# Mutations in a minibinder directed at ribosomal protein eL30

A methionine on a target helix lay at the heart of the modelled binding site, with leucines, a tyrosine and several basic residues nearby. The target was the large ribosomal subunit protein eL30 from Nitrososphaerota, and the binder was a 94-residue helical miniprotein.

Target sequence: MNIRKELEVISRTGKVTLGFRQSYLSLLNGKSKLVLLAKNCPSNIEKRIYMASKMVGVPIIKTELSSNEIGYILGKPFRVSTLTVLDPGSSNILEEVAPEVE

Starting binder sequence: EEEEEEEEELDEEEEEQEEKASKAFEEFEELVEAGALSDEDLKILRRIFRKYLLAVEAGDHERAEKLYRIFENIIAAIRAAAGGGAAARRRRRR

Modelled complex:
Amino acid sequence: MNIRKELEVISRTGKVTLGFRQSYLSLLNGKSKLVLLAKNCPSNIEKRIYMASKMVGVPIIKTELSSNEIGYILGKPFRVSTLTVLDPGSSNILEEVAPEVE
Amino acid sequence: EEEEEEEEELDEEEEEQEEKASKAFEEFEELVEAGALSDEDLKILRRIFRKYLLAVEAGDHERAEKLYRIFENIIAAIRAAAGGGAAARRRRRR
């Protein structure tokens, strides 16, 4: 499974929040199904996102993608250190976070 | 172009709120690891904690304080009743 490829699919067919504030609020309001972090996500942001996702029960993937790469893949003129998936669309991104039982 | 550097400029109040949230979260995780939480306790604590975090983000400090106190009171009650390692020892009086 290639996270880069799945993000491209999500950008066209799915729904995401971009950036820390939108992602954090989306998590707390129970709208997110998955969180993705850039490899260079600031540690204070990562800690807050981790805490929120654990309390909501939403899995986290820390990707190998930089915030620049994520922005580029999503067609945005800014860096994206944090995003949440609201609707995976046609992507298989949710399969990357199989439960512990897997 | 280091986002980390700019995001590390927390004001005093924001820093205090992050510390409180982290401490409460650690207390919650300790109870989870100890197996001290029923499904109902988990739902209640998660709900209160979510509201607490939302109040912090809204700048509603009075509401955040009330929710934090409710969360901590529930944690304390669960620790007194169920216990983990040390609390279980207290229940039995080592």

Every structure and outcome described here was computed, and none was measured in a laboratory. Each design was made from, and compared with, the current lead, initially the starting binder. All mutations refer to the binder.

## Design 1: E4V, L53F

E4, in the N-terminal loop, had no steady contact, while L53 on helix 2 packed against target L28 and M51. The variant's predicted binding fell far below the current lead's. No reliable complex was obtained. The phenylalanine ring may have been a poor fit for the leucine's space, although E4V was not tested separately.

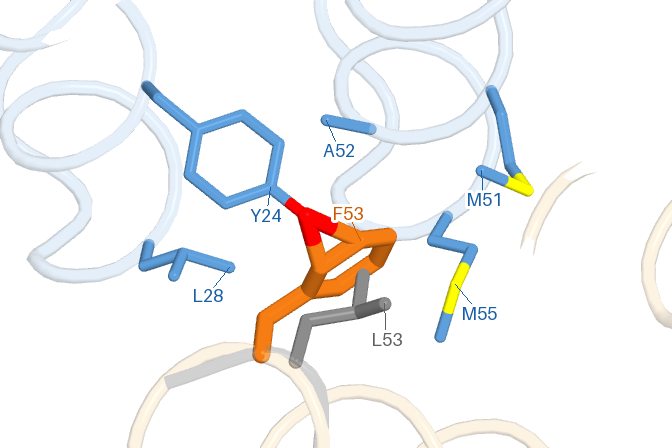
L53F near target Y24, L28, M51, A52 and M55, with the old side chain gray, the new one orange and target residues blue. These views use one predicted model apiece and draw its polar contacts as dashes; only those that persist from model to model count as bonds in the text.

## Design 2: E1W, E4I

Neither loop glutamate held a steady contact. In terms of binding, these mutations presumably left the binder on par with the current lead, and they were not retained. W1 found no partner and I4 only grazed target R79, so the added hydrophobic surface apparently went unused.

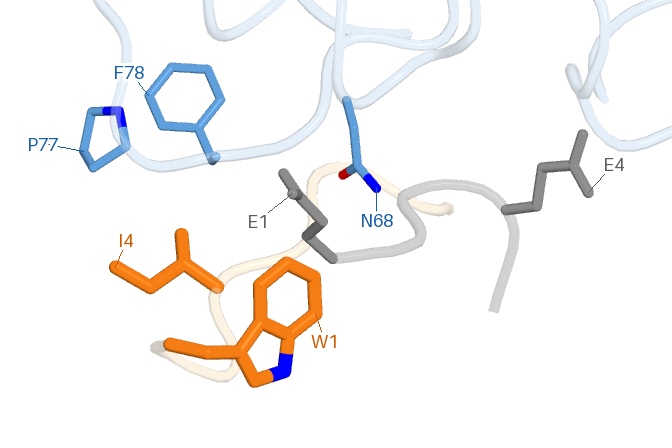
E4I and E1W near target N68, P77 and F78, with the old binder superimposed on the new pose.

## Design 3: E4L, F25V, R46Y, R50M

F25 on helix 1 lay against target Y50, M51, K54 and M55. On helix 2, R46 packed on target M55, and R50 touched target V56 and hydrogen-bonded to the L28 backbone. E4 was unengaged. Bearing these mutations, the binder was predicted to bind much less strongly, and it could not be placed with confidence. Valine lacks the ring's reach and methionine cannot replace arginine's hydrogen bond, so either loss could have contributed.

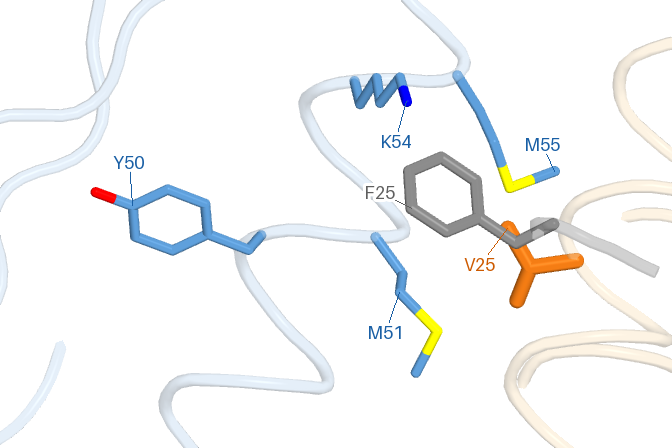
F25V beside target Y50, M51, K54 and M55.

## Design 4: F49Y, E57M

On helix 2, F49 packed against target M51 and M55, while E57 formed salt bridges with target R21 and R48 and touched Y24 and L25. The variant was predicted to adhere better and became the current lead. Y49 kept the M55 contact, and M57 packed on target R21, Y24 and L25. Binder A21 and L53 lost contact with target M51, and L53 gained target A52. Methionine may have suited this partly nonpolar patch enough to outweigh the lost salt bridges, though F49Y could share the credit.

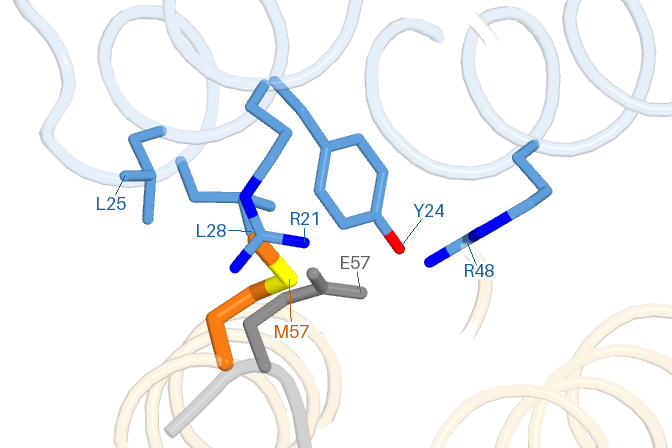
E57M among target R21, Y24, L25, L28 and R48.

## Design 5: E5D, E9S, F25V, L53M

In the loop, E5 formed a salt bridge with target R79 and E9 was free. F25 covered the patch around target M55, and L53 touched target L28 and A52. The variant's modelled binding greatly underperformed the current lead's. The pose shifted: V25 reached only target M51 and M55, and M53 lay on Y24 and L28. D5 and S9 made glancing contacts, while binder L10 met target F20. Disturbed central packing was a plausible cause.

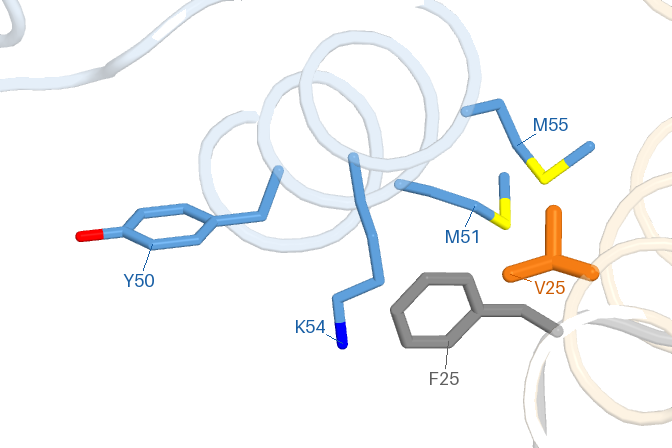
F25V against target Y50, M51, K54 and M55.

## Design 6: E2Q, E4Q, E18Q, S22G

E2 and E4 lacked steady partners. On helix 1, E18 packed on target R48, and S22 brushed target K47 and M51. These mutations presumably made the binder inferior to the current lead. Q18 still packed on R48 and hydrogen-bonded to it, while G22 grazed only M51. Removing negative charge near a basic surface, or placing glycine in a helix, may have been costly.

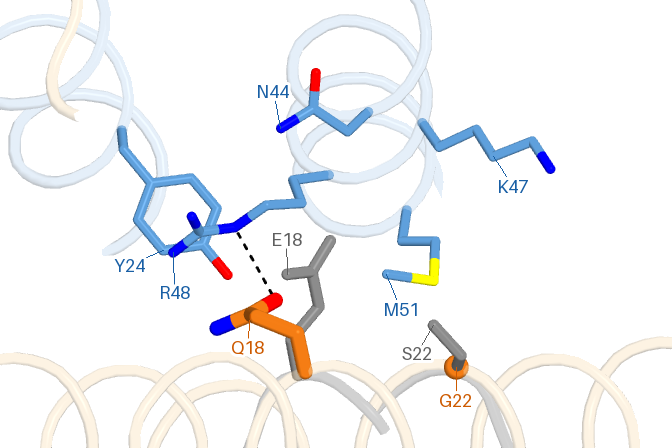
E18Q and S22G near target Y24, N44, K47, R48 and M51.

## Design 7: R46V, L53M

R46 rested on target M55, and L53 on target L28 and A52. With both replaced, the binder was expected to bind far more weakly. The prediction gave no dependable pose. Valine is short and favors helices poorly, whereas methionine lacks leucine's branched shape, and the two effects could not be separated.

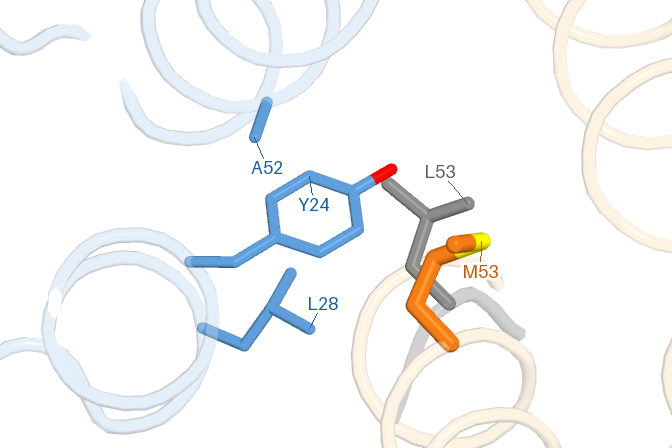
L53M near target Y24, L28 and A52.

## Design 8: E2D, E4D, E7K, R46F

E2 and E4 were unengaged, E7 packed on target I45, and R46 on target M55. The mutant was predicted to adhere much worse than the current lead, with no trustworthy pose. As with tyrosine and valine, phenylalanine at position 46 removed a long, flexible, charged side chain. The charge reversal at position 7 offered another possible explanation.

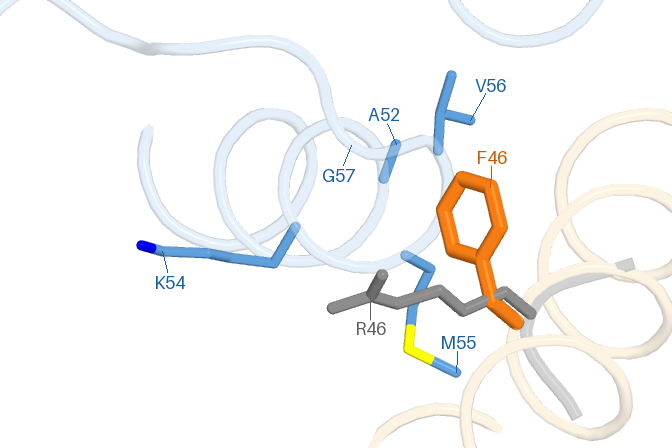
R46F, superimposed on the earlier pose, near target A52, K54, M55, V56 and G57.

## Design 9: E1N, D39K, R46K, H61Y

Of these residues, only R46 steadily touched the target, at M55. The variant outperformed the current lead in predicted binding and replaced it. K46 kept the M55 contact, and the other new residues remained unengaged. Lysine preserved the aliphatic stem and positive tip of arginine, which may explain why it was tolerated, but the contacts did not account for the gain.

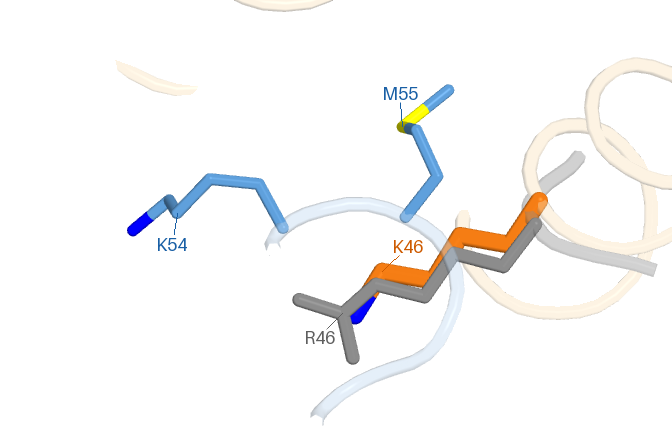
R46K beside target K54 and M55.

## Design 10: E6K, E7K, E26A, R50E

E6 and E7 grazed target I45, E26 had no steady partner, and R50 packed on target L28 and V56. These mutations presumably made the binder far inferior to the current lead. Its position on the target was left uncertain. Glutamate at position 50 could not match arginine's reach, and the new lysines may have been repelled by the basic target surface.

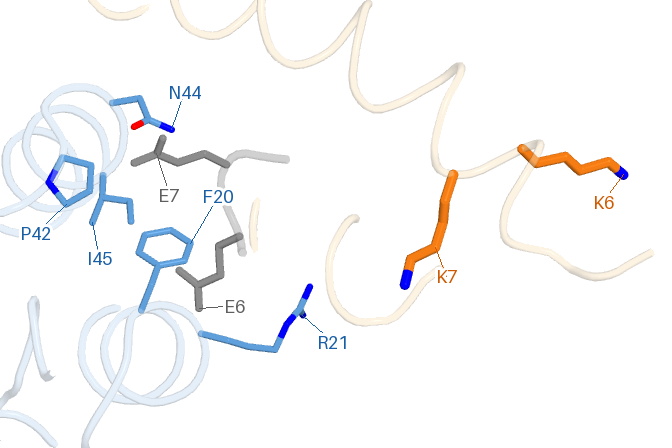
E6K and E7K, superimposed on the earlier pose, near target F20, R21, P42, N44 and I45.

## Design 11: E7I, L10E

In the loop, E7 lightly touched target I45, and L10 target R48. The mutant was predicted to bind with essentially unchanged strength, and the current lead stood. Neither new residue held a steady contact, suggesting that the original ones had contributed little.

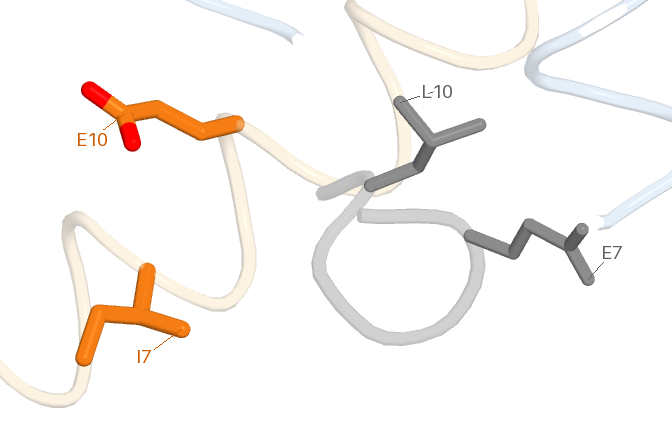
E7I and L10E, with the old binder superimposed on the new pose and no target residue close enough to draw.

## Design 12: E4A, E7R, E18L, L54F

In the current lead, E4 formed a salt bridge with target R79 and E7 grazed target I45. E18 packed on target R48, and L54 on target L28. The mutant was expected to adhere far less well. In a shifted pose, F54 spread over target L25, L28 and N29, L18 stayed on R48, A4 met F78 and R7 was free. Binder E8 and E15 also found partners. The bulkier ring or the loss of acidic residues may have displaced the binder, and the new contacts did not appear to compensate.

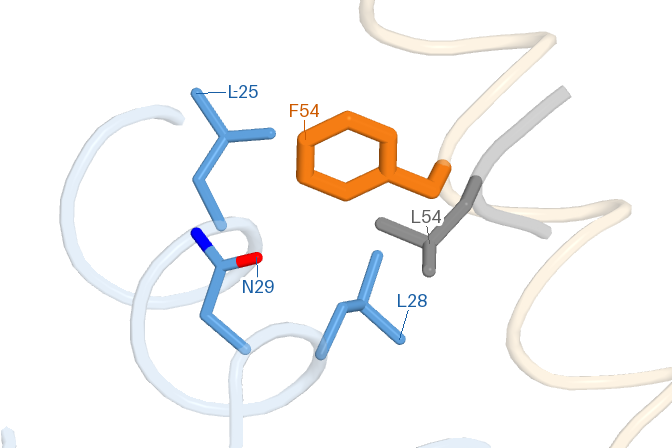
L54F against target L25, L28 and N29.

## Design 13: E7K, F25T, E29Y, M57L

E7 and E29 only brushed target I45 and K54, respectively. F25 covered target Y50, M51, K54 and M55, and M57 lay on target R21, Y24 and L25. Predicted binding dropped far below that of the current lead, and no convincing complex emerged. Threonine, like valine, was probably too small at position 25, so leucine at position 57 could not be judged alone.

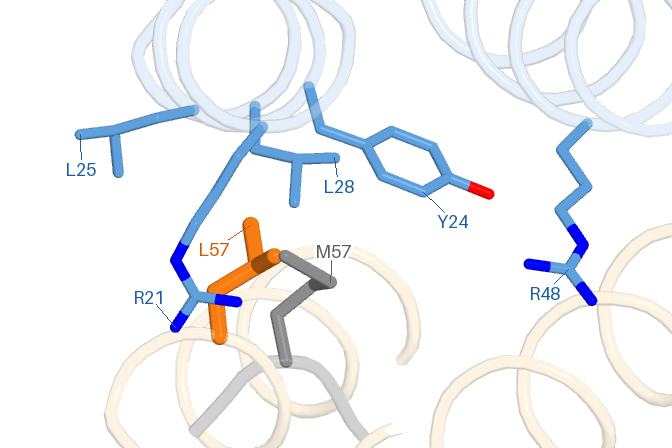
M57L among target R21, Y24, L25, L28 and R48.

## Design 14: L10E, S22E, Y52A, A58N

L10 grazed target R48, and S22 hydrogen-bonded to target K47. Binder Y52 and A58 had no steady contacts. These mutations presumably made the binder superior to the current lead, and all were carried forward. E22 formed a salt bridge with target K47 and packed on K47 and M51, while the other new residues were unengaged. A longer, acidic side chain at position 22 was the likeliest source of the gain, although it was not isolated.

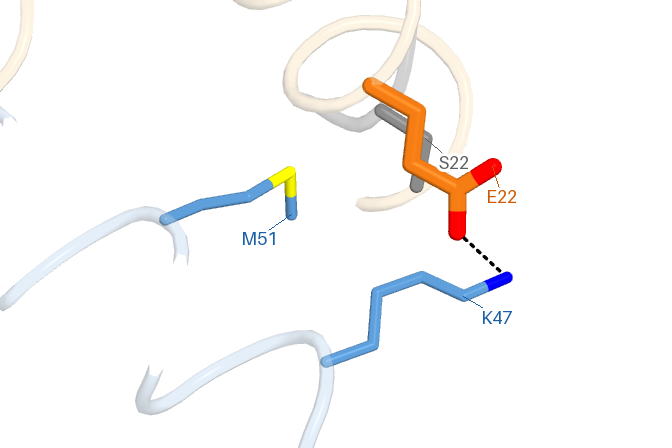
S22E beside target K47 and M51.

## Design 15: E14H, E18M

Both helix 1 glutamates formed salt bridges with target R48, on which E18 also packed. Bearing these mutations, the binder was predicted to bind less strongly than the current lead. H14 lost contact, M18 packed on target Y24 and R48, and binder E15 took up a salt bridge with R48. This arrangement apparently did not make up for the original charge pairing.

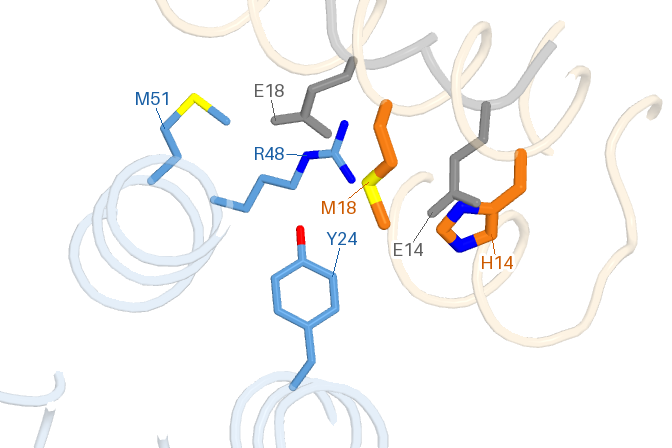
E18M and E14H near target Y24, R48 and M51.

## Design 16: E2V, E3D

E2 was free, and E3 made only slight contact with target R79. The variant was predicted to adhere about as well as the current lead and was not adopted. The pose shifted, but neither new residue engaged the target, consistent with a minor role for the N-terminal tip.

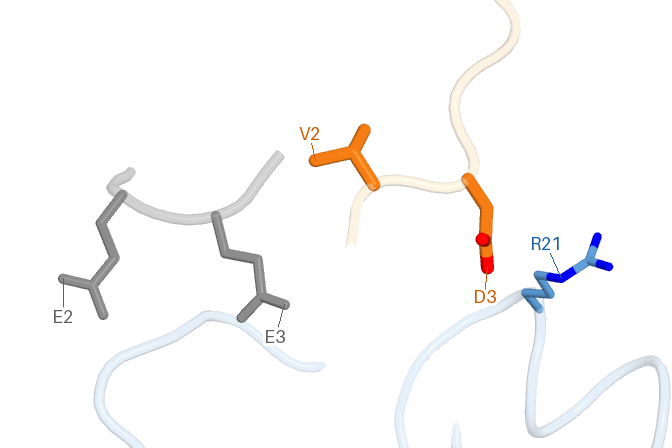
E2V and E3D near target R21, with the old binder superimposed on the new pose.

## Design 17: E5N, E7I, E18M, M57E

E5 packed on target P42, and E7 was free. E18 paired with target R48, and M57 packed on target R21, Y24 and L25. The variant's computed binding underperformed the current lead's. N5 and I7 were unengaged, and M18 kept packing on R48 without a salt bridge. E57 regained its salt bridges to target R21 and R48. The result agreed with a preference for methionine at position 57, but E18M might explain it equally well.

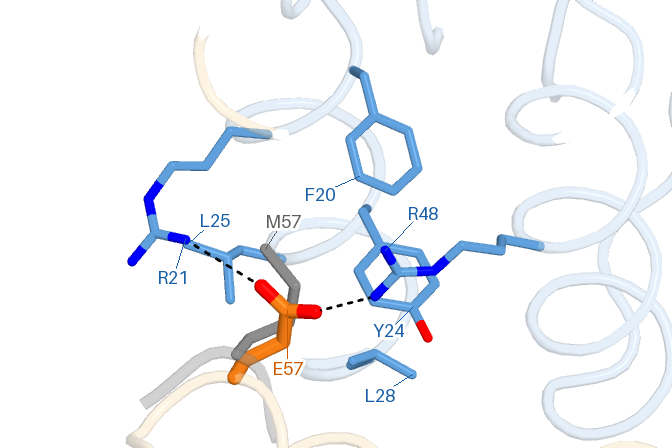
M57E among target F20, R21, Y24, L25, L28 and R48.

## Design 18: E7I, E19R

Neither E7 in the loop nor E19 on helix 1 touched the target steadily. The mutations presumably left binding on par with the current lead, which was kept. Both new residues stayed unengaged, suggesting that a charge reversal could be tolerated away from the contact face.

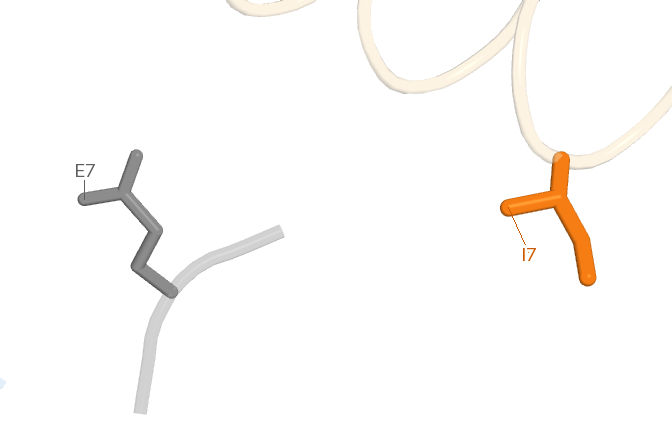
E7I, with the old binder superimposed on the new pose and no target residue close enough to draw.

## Final design and preferences of the site

Design 14 was the best overall, with a confidently modelled interface and far better predicted binding than the starting binder. It carried E1N, L10E, S22E, D39K, R46K, F49Y, Y52A, E57M, A58N and H61Y.

Final binder sequence: NEEEEEEEEEDEEEEEQEEKAEKAFEEFEELVEAGALSKEDLKILKRIYRKALLAVMNGDYERAEKLYRIFENIIAAIRAAAGGGAAARRRRRR

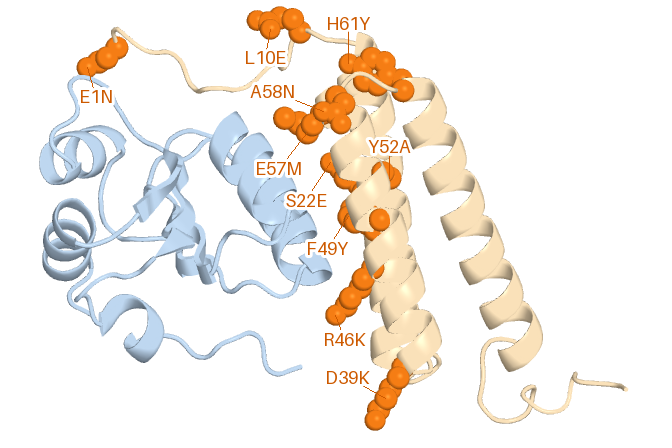
The final complex, with the target pale blue, the binder pale orange and side chains that differ from the start shown as orange spheres.

The predictions favored a nonpolar center bordered by acidic residues, although each preference was inferred from combined mutations. Target M55 was enclosed by the aromatic binder residues F25, F28, Y49 and F71, together with a long, basic side chain at position 46. Around target L28, the favored binder residues were leucines at 53 and 54 and an arginine at 50 that could reach the backbone. Methionine at 57 appeared to suit target R21, Y24 and L25, while glutamates at 14, 18 and 22 complemented target R48 and K47.

The predictions disfavored designs that shrank F25, replaced R50, L53 or L54, put valine or an aromatic residue at 46, or removed the charge at 18. Designs with a basic residue at 7 also fared poorly, whereas hydrophobic mutations in the N-terminal loop offered no predicted benefit.